# A minibinder for a Clostridium sigma-70 region 2 domain

The target is an RNA polymerase sigma-70 region 2 domain-containing protein from Clostridium.

Target sequence: MLENINEQVMIIKNDKERVSLFINEYKQFIIAYCNKSLKRYIDINNDDEYSIALMAFYESIKSYDISKGSFFSYAQRVIKFRLIDYYRKNKTLLNEKSIEEDKENKDKFF

Starting binder: MAEEVIERIRRLYDYLLKNKDKITIQQAYEMLKQVIDENPGLSESDRREVRKLIREFLEEWIAQQ

The predicted pose of the binder on its target:
């Protein structure tokens, strides 16, 4: 029987050791989503975006319940919003990246 | 200058970790990041080293809860 990732998260979410192991197991998911969202390879040792995504992934585990849908979809959404907040606050990279452009034009003010 | 900033970050992290039940991971990150923001004279290579250190601290934070 295959384990359901959604159920696995519900089981481990209050066990700090298992949460840490889960995050380590899925570190490449976090990196891949950042690369996709930012359309470049992030440098996990230098890019704030990885630290932001790591924290968002951790917070997604802690806040997840089945009403949020699939865990990975939920986690991606949390990461996306935290990256948007980061760019809004920091402006060091006015542009690019375009997390906002992932939605193409639909998330624009209109 | 980098050594002084790194030492301040290590001491701040020790404080944050001891008060972990009162501080969220995001609050800890923001406080650590602020040390970089308060030191705009850091070179790019020094900033890189400090950012790497902060990331390592976040991973440790998660492992210790």

All structures and effects described here come from comparing computer-predicted interfaces, not from measurement.

## Around the target's D43 to D48

The first mutant combines K33->Q in binder helix 2 and R51->D in helix 3. Both original residues form salt bridges with target D48, and R51 also lies against target N46. Predicted binding is much weaker, and no reliable pose emerges. Trading two positive charges for an amide and an acid probably leaves D48 repelled instead of paired.

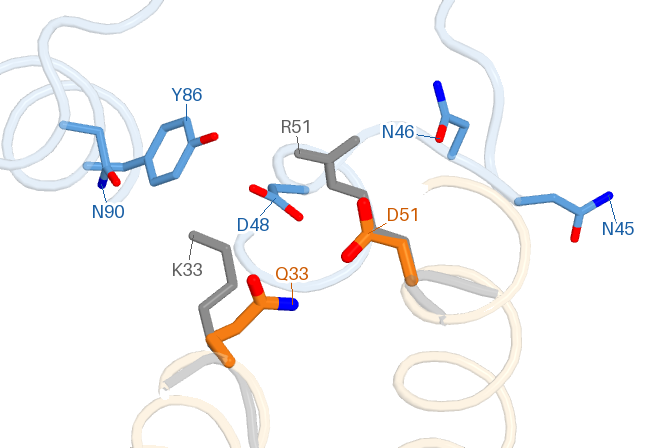
R51->D and K33->Q, overlaid on the earlier pose near target N46 and D48, with old side chains gray, new ones orange and target residues blue. The close-ups each come from a single predicted structure, whose polar contacts are dashed; the text goes by what most predictions agree on, which may be fewer bonds.

The next mutant carries Q26->K, R47->S, R51->S and E59->I. Q26 hydrogen-bonds to target R82, R51 pairs with target D48, R47 has no lasting contact, and E59 grazes target K27, Y50 and L54. Predicted affinity is far lower. The model cannot place the binder confidently, though a lost salt bridge and a lysine facing R82 are plausible causes.

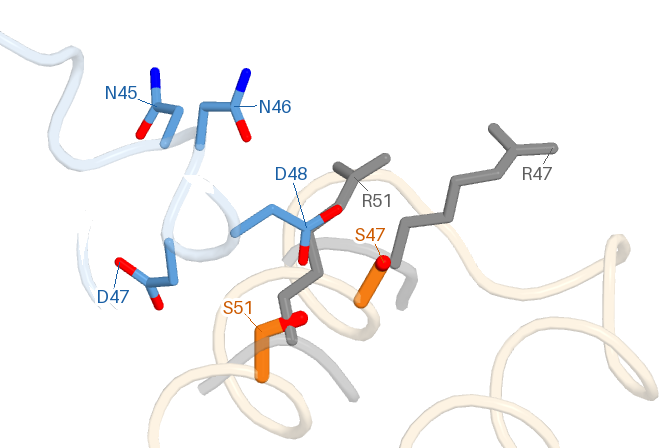
R51->S and R47->S near target N45, N46, D47 and D48.

R48->Q removes a salt bridge to target D43 and packing against N46, while E59->P replaces the lightly engaged glutamate. The pair is predicted to impair binding severely, leaving the pose uncertain. Besides the lost charge pair, proline may distort helix 3, since it lacks a backbone NH.

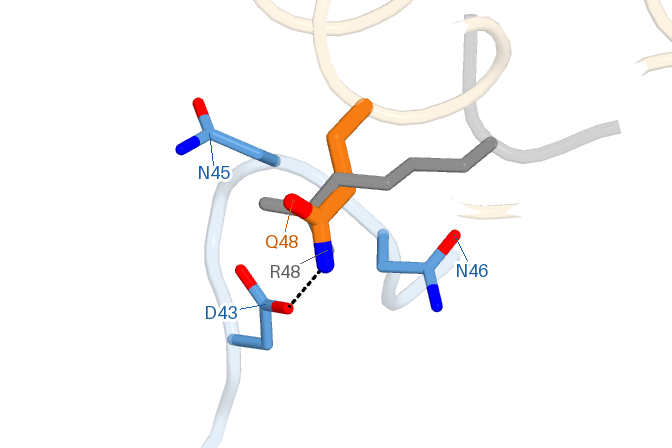
R48->Q beside target D43, N45 and N46.

R51->H revisits the partner of target D48, along with Q65->M at the binder's tip, which rests on target K16. Predicted binding is weaker. H51 keeps the N46 contact but offers D48 only a hydrogen bond, and M65 shifts to target E17. Binder E59 gains a salt bridge to target K27, while Q26 loses its bond to target R82. A mostly neutral histidine may be a poor substitute beside an acid.

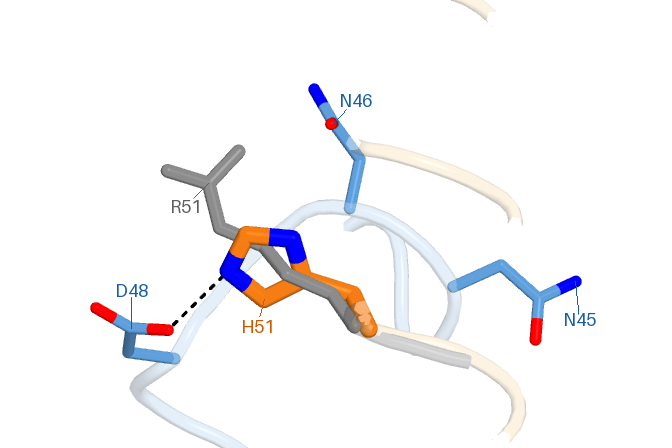
R51->H beside target N45, N46 and D48.

## The helical face around target M55

E59->L and I62->L both alter helix 3, where E59 brushes target K27 and I62 nestles against target S20, I23, L54 and Y58. Predicted affinity is much lower, with no dependable pose. Losing the acid near K27 could be responsible, as could the different branching of leucine at 62.

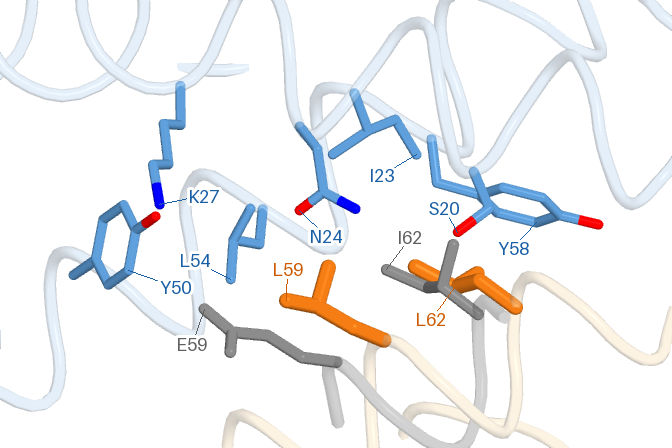
I62->L and E59->L facing target I23, K27, L54 and Y58.

In helix 2, I25->V shortens a residue touching target M55, Y58 and E59, and Q26->W replaces the hydrogen-bond partner of target R82. Predicted binding is stronger, and this mutant becomes the current lead. V25 retains M55 and Y58, while W26 spreads over target I52, M55, A56 and R82 and hydrogen-bonds to target E59. The binder's own E59 now pairs with target K27. The broad indole probably buries more nonpolar surface, although neither swap is tested alone.

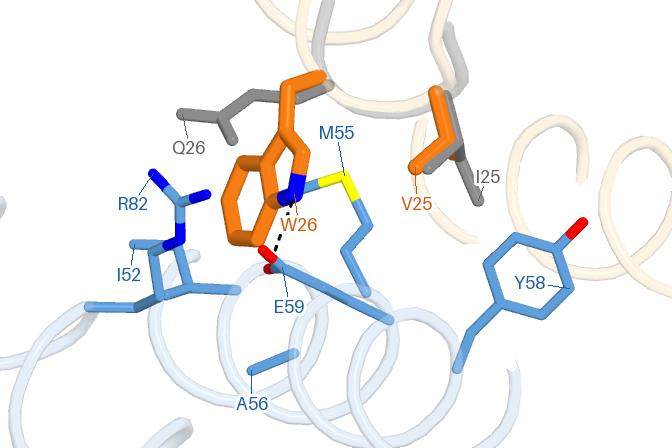
Q26->W and I25->V against target I52, M55, Y58 and R82.

The following mutant adds K20->Y, Y29->W, R55->T and A63->L. In the current lead, K20 sits near the like-charged target K16, Y29 rests on target M55, and A63 skims target S20. R55 hydrogen-bonds to target N45 and the I44 backbone and leans on Y50. Together the swaps are predicted to impair binding. W29 reaches target D48, S51, I52, M55 and Y86, L63 meets S20, and Y20 finds no steady partner. T55 loses the N45 bond, which may help to outweigh the added packing.

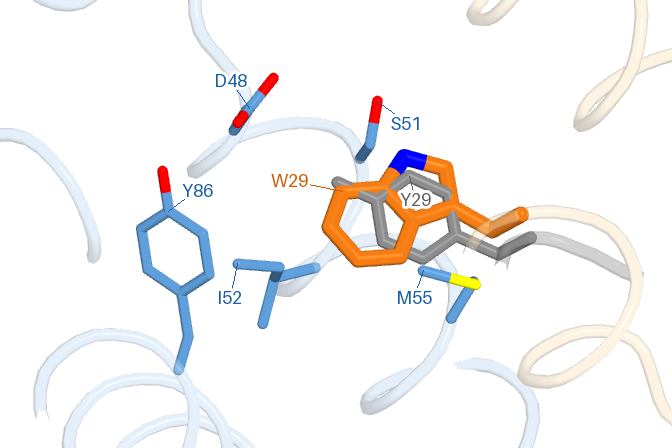
Y29->W among target D48, S51, I52, M55 and Y86.

Y29->L takes the ring away from target M55, and E59->L removes a glutamate that pairs with target K27 and touches L54. Predicted binding is far weaker, and no trustworthy pose results. Leucine cannot form the salt bridge and probably covers less surface than tyrosine.

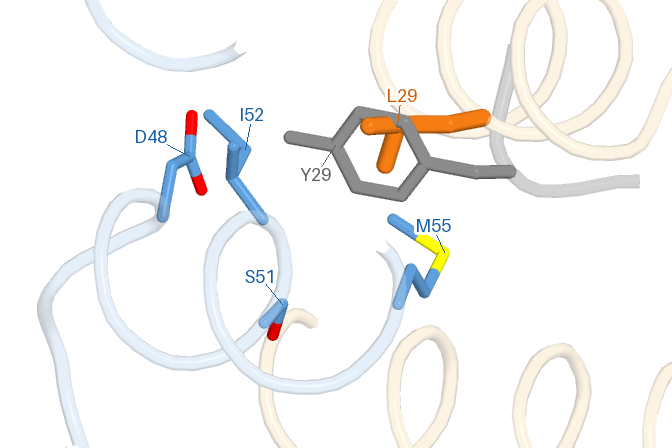
Y29->L near target D48, S51, I52 and M55.

## Target N46 and the neighboring helices

R48->Q returns, this time with A63->T. In the current lead, R48 lies on target N46 and A63 hardly reaches target S20. Predicted affinity is much lower. T63 gains a backbone hydrogen bond with S20, but Q48 only grazes N46, and binder R51 and K52 lose their hold on target N46 and N45. The arginine at 48 may help seat this whole stretch of helix 3.

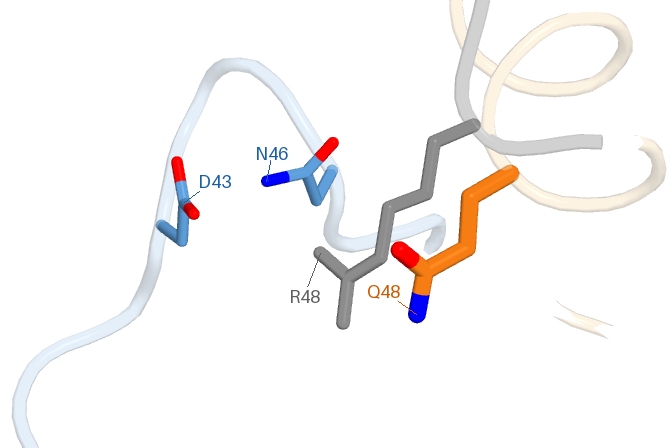
R48->Q beside target D43 and N46.

Y29->F removes the hydroxyl from the ring on target M55, and R48->L puts a hydrocarbon in place of the arginine on target N46. Predicted binding is weaker. Yet F29 touches target D48, S51 and M55, and L48 touches target N45 and N46. The extra packing may not make up for a missing positive charge near target D43.

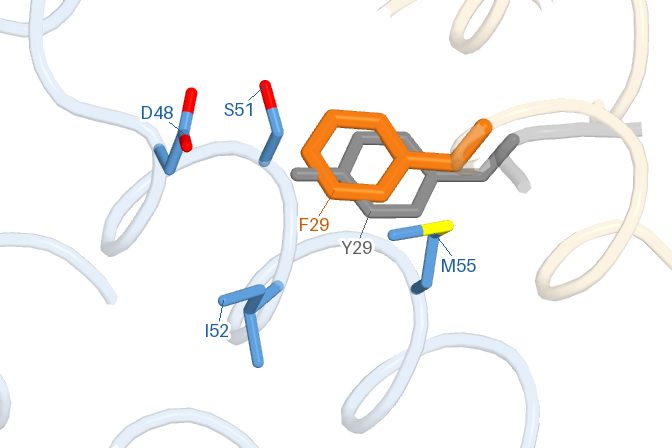
Y29->F against target D48, S51, I52 and M55.

Y29->W appears again over target M55, now with A2->L, I6->L and Q64->A. A2 and I6, in helix 1, make no steady target contact, and Q64 just brushes target K16. This combination is predicted to improve binding and becomes the current lead. W29 covers target D48, S51, I52 and M55, binder L58 regains a contact with S51, and the other swaps add no contacts. The larger ring is a plausible contributor, which would suggest that its earlier companions masked a benefit.

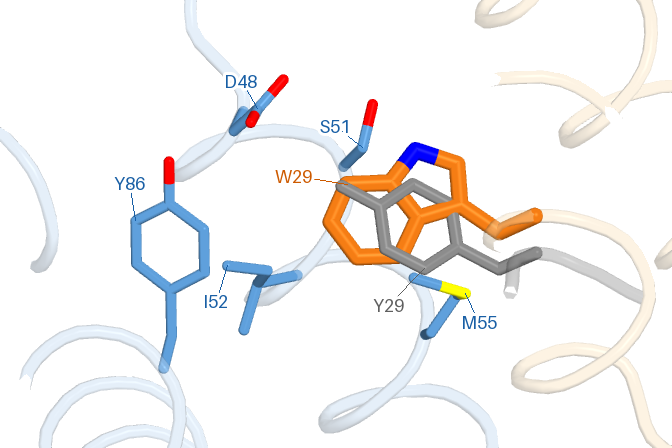
Y29->W over target D48, S51, I52 and M55.

L58->E places an acid where leucine packs against target S51 and M55, and A63->H enlarges a residue at the fringe of target K16 and S20. Predicted affinity is far lower. E58 hydrogen-bonds to S51 and H63 to S20, but position 58 loses M55, and binder K52 and R55 lose contacts with target N45. The new bonds probably cannot repay the cost of burying a charge beside methionine.

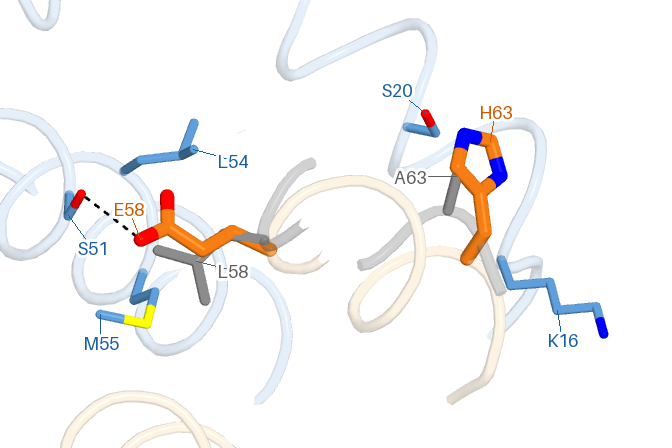
L58->E and A63->H near target S20, S51, L54 and M55.

R48->K and I62->V are both conservative swaps. R48 bridges to target D43 and touches N46, while I62 contacts target L54 and Y58. They are predicted to impair binding greatly. K48 keeps only N46 and V62 only Y58, suggesting that reach and shape matter beyond charge or hydrophobicity.

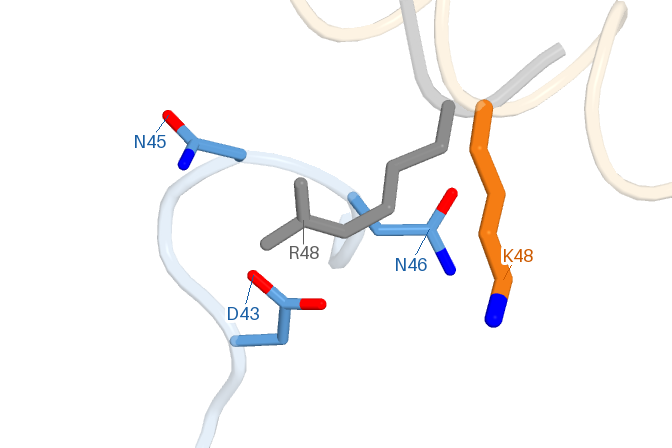
R48->K beside target D43, N45 and N46.

## The binder's periphery and helix 3 contacts

E3->Q in helix 1 and W61->F in helix 3 alter residues with no persistent target contact. Predicted binding is much stronger, making this mutant the current lead. Neither new residue engages the target, though binder V25 gains packing on target Y58 and binder E59 on target L54. The contacts do not explain so large a gain; a shift in the binder's own packing is one possibility.

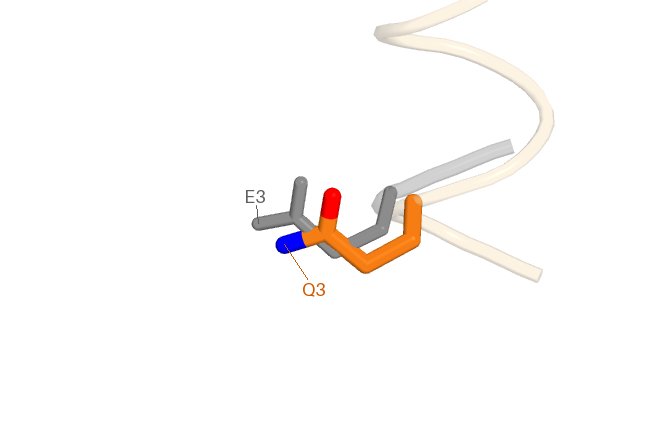
E3->Q, with no target residue close enough to be drawn.

R48->V, R51->S and R55->E remove three arginines that between them engage target D43, I44, N45, N46 and Y50. They come with A64->N at the edge of target K16. Predicted affinity is much lower. V48 retains only N46, S51 moves to N45, E55 keeps only Y50, and N64 remains marginal. The lost salt bridge and hydrogen bonds, plus a new acid near an acidic loop, offer a likely explanation.

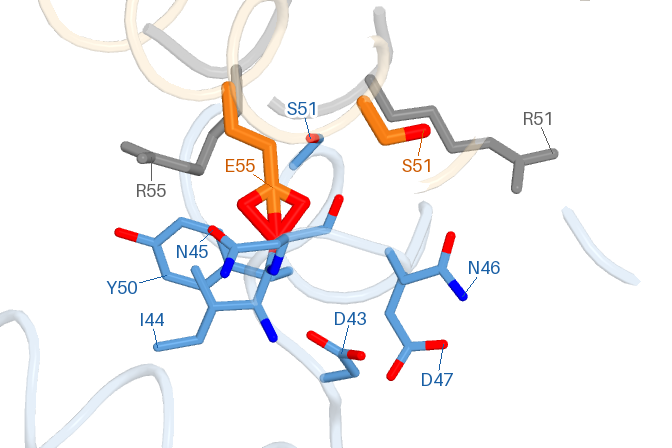
R55->E and R51->S near target I44, N45, N46 and Y50.

K33->M removes the current lead's salt bridge to target D48, and R51->K replaces an arginine hydrogen-bonded to target N46. Predicted binding is essentially unchanged, so the current lead stays. M33 scarcely touches D48, but K51 forms a salt bridge to it and bonds to the N46 backbone. One positive partner for D48 may be enough, from either position.

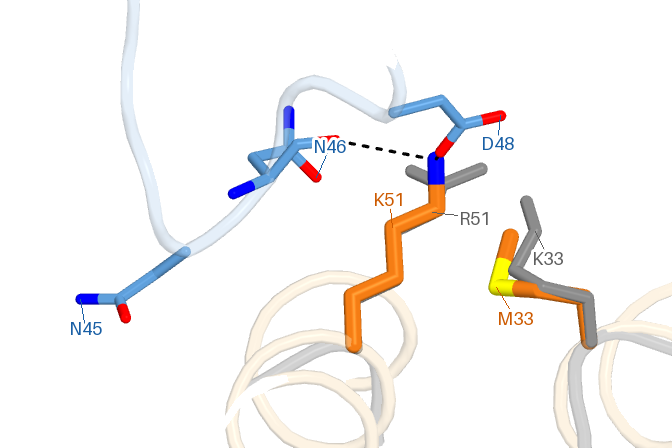
R51->K and K33->M around target N45, N46 and D48.

Another mutant joins K33->L, K52->L, A63->G and Q65->E. K33 pairs with target D48, K52 packs on target N45 with a backbone-to-backbone hydrogen bond, A63 skims target K16 and S20, and Q65 rests on target Y58. Predicted binding is far weaker, with no confident placement. The more negative charge may suit the acidic patch poorly, and glycine may loosen the helix.

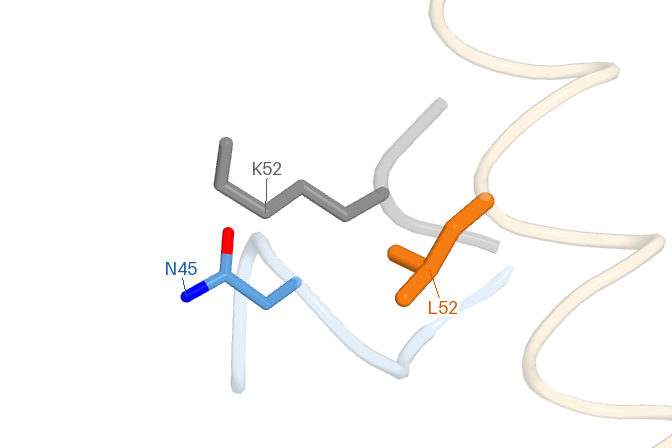
K52->L next to target N45.

V25->S makes a residue on target M55 and Y58 polar, while E59->L replaces the acid that pairs with target K27 and touches L54. These swaps are predicted to impair binding sharply. S25 loses Y58, and L59 keeps L54 without the salt bridge. Binder R51 gains a bridge to target D48, but K52 loses target N45 and I62 loses L54. Both swaps probably mismatch their surroundings.

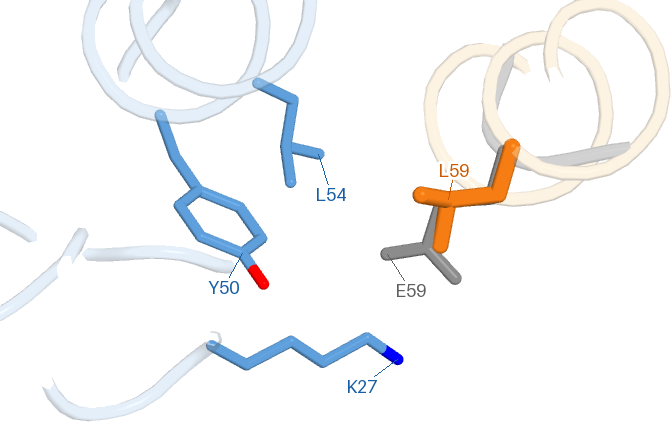
E59->L facing target K27, Y50 and L54.

## What the target favors

The best design carries A2->L, E3->Q, I6->L, I25->V, Q26->W, Y29->W, W61->F and Q64->A. Its modelled interface is confident, and its predicted affinity is far higher than that of the start.

Final binder: MLQEVLERIRRLYDYLLKNKDKITVWQAWEMLKQVIDENPGLSESDRREVRKLIREFLEEFIAAQ

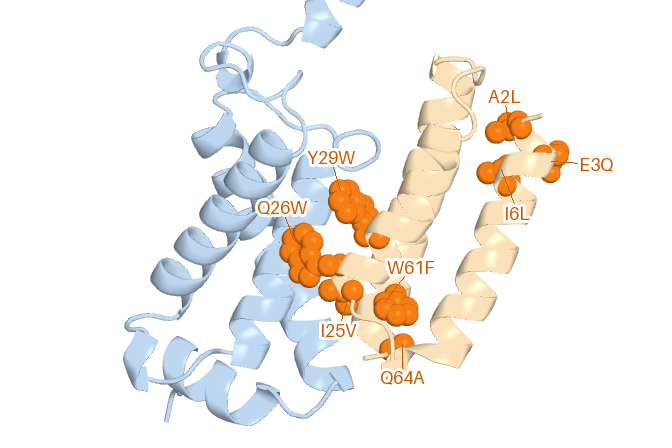
The final complex, with the target pale blue, the binder pale orange and the changed side chains as orange spheres.

The predictions favor a nonpolar center around target I52, L54, M55 and Y58, covered by tryptophans at binder positions 26 and 29 and by V25, L58 and I62. Along the target's D43 to D48 stretch, they favor arginine at binder 48 and 55, arginine or lysine at 51, the original K52, and a positive partner for D48 from 33 or 51. On the other flank, they favor glutamate at binder 59 opposite target K27. The best design also has glutamine at 3 and phenylalanine at 61, neither in steady contact with the target.

The changes to avoid are polar residues in the center, acids facing the acidic loop, and replacements for binder R48 or E59, since every mutant altering either has weaker predicted binding. Because all swaps come in combination, these preferences are inferred from patterns across mutants.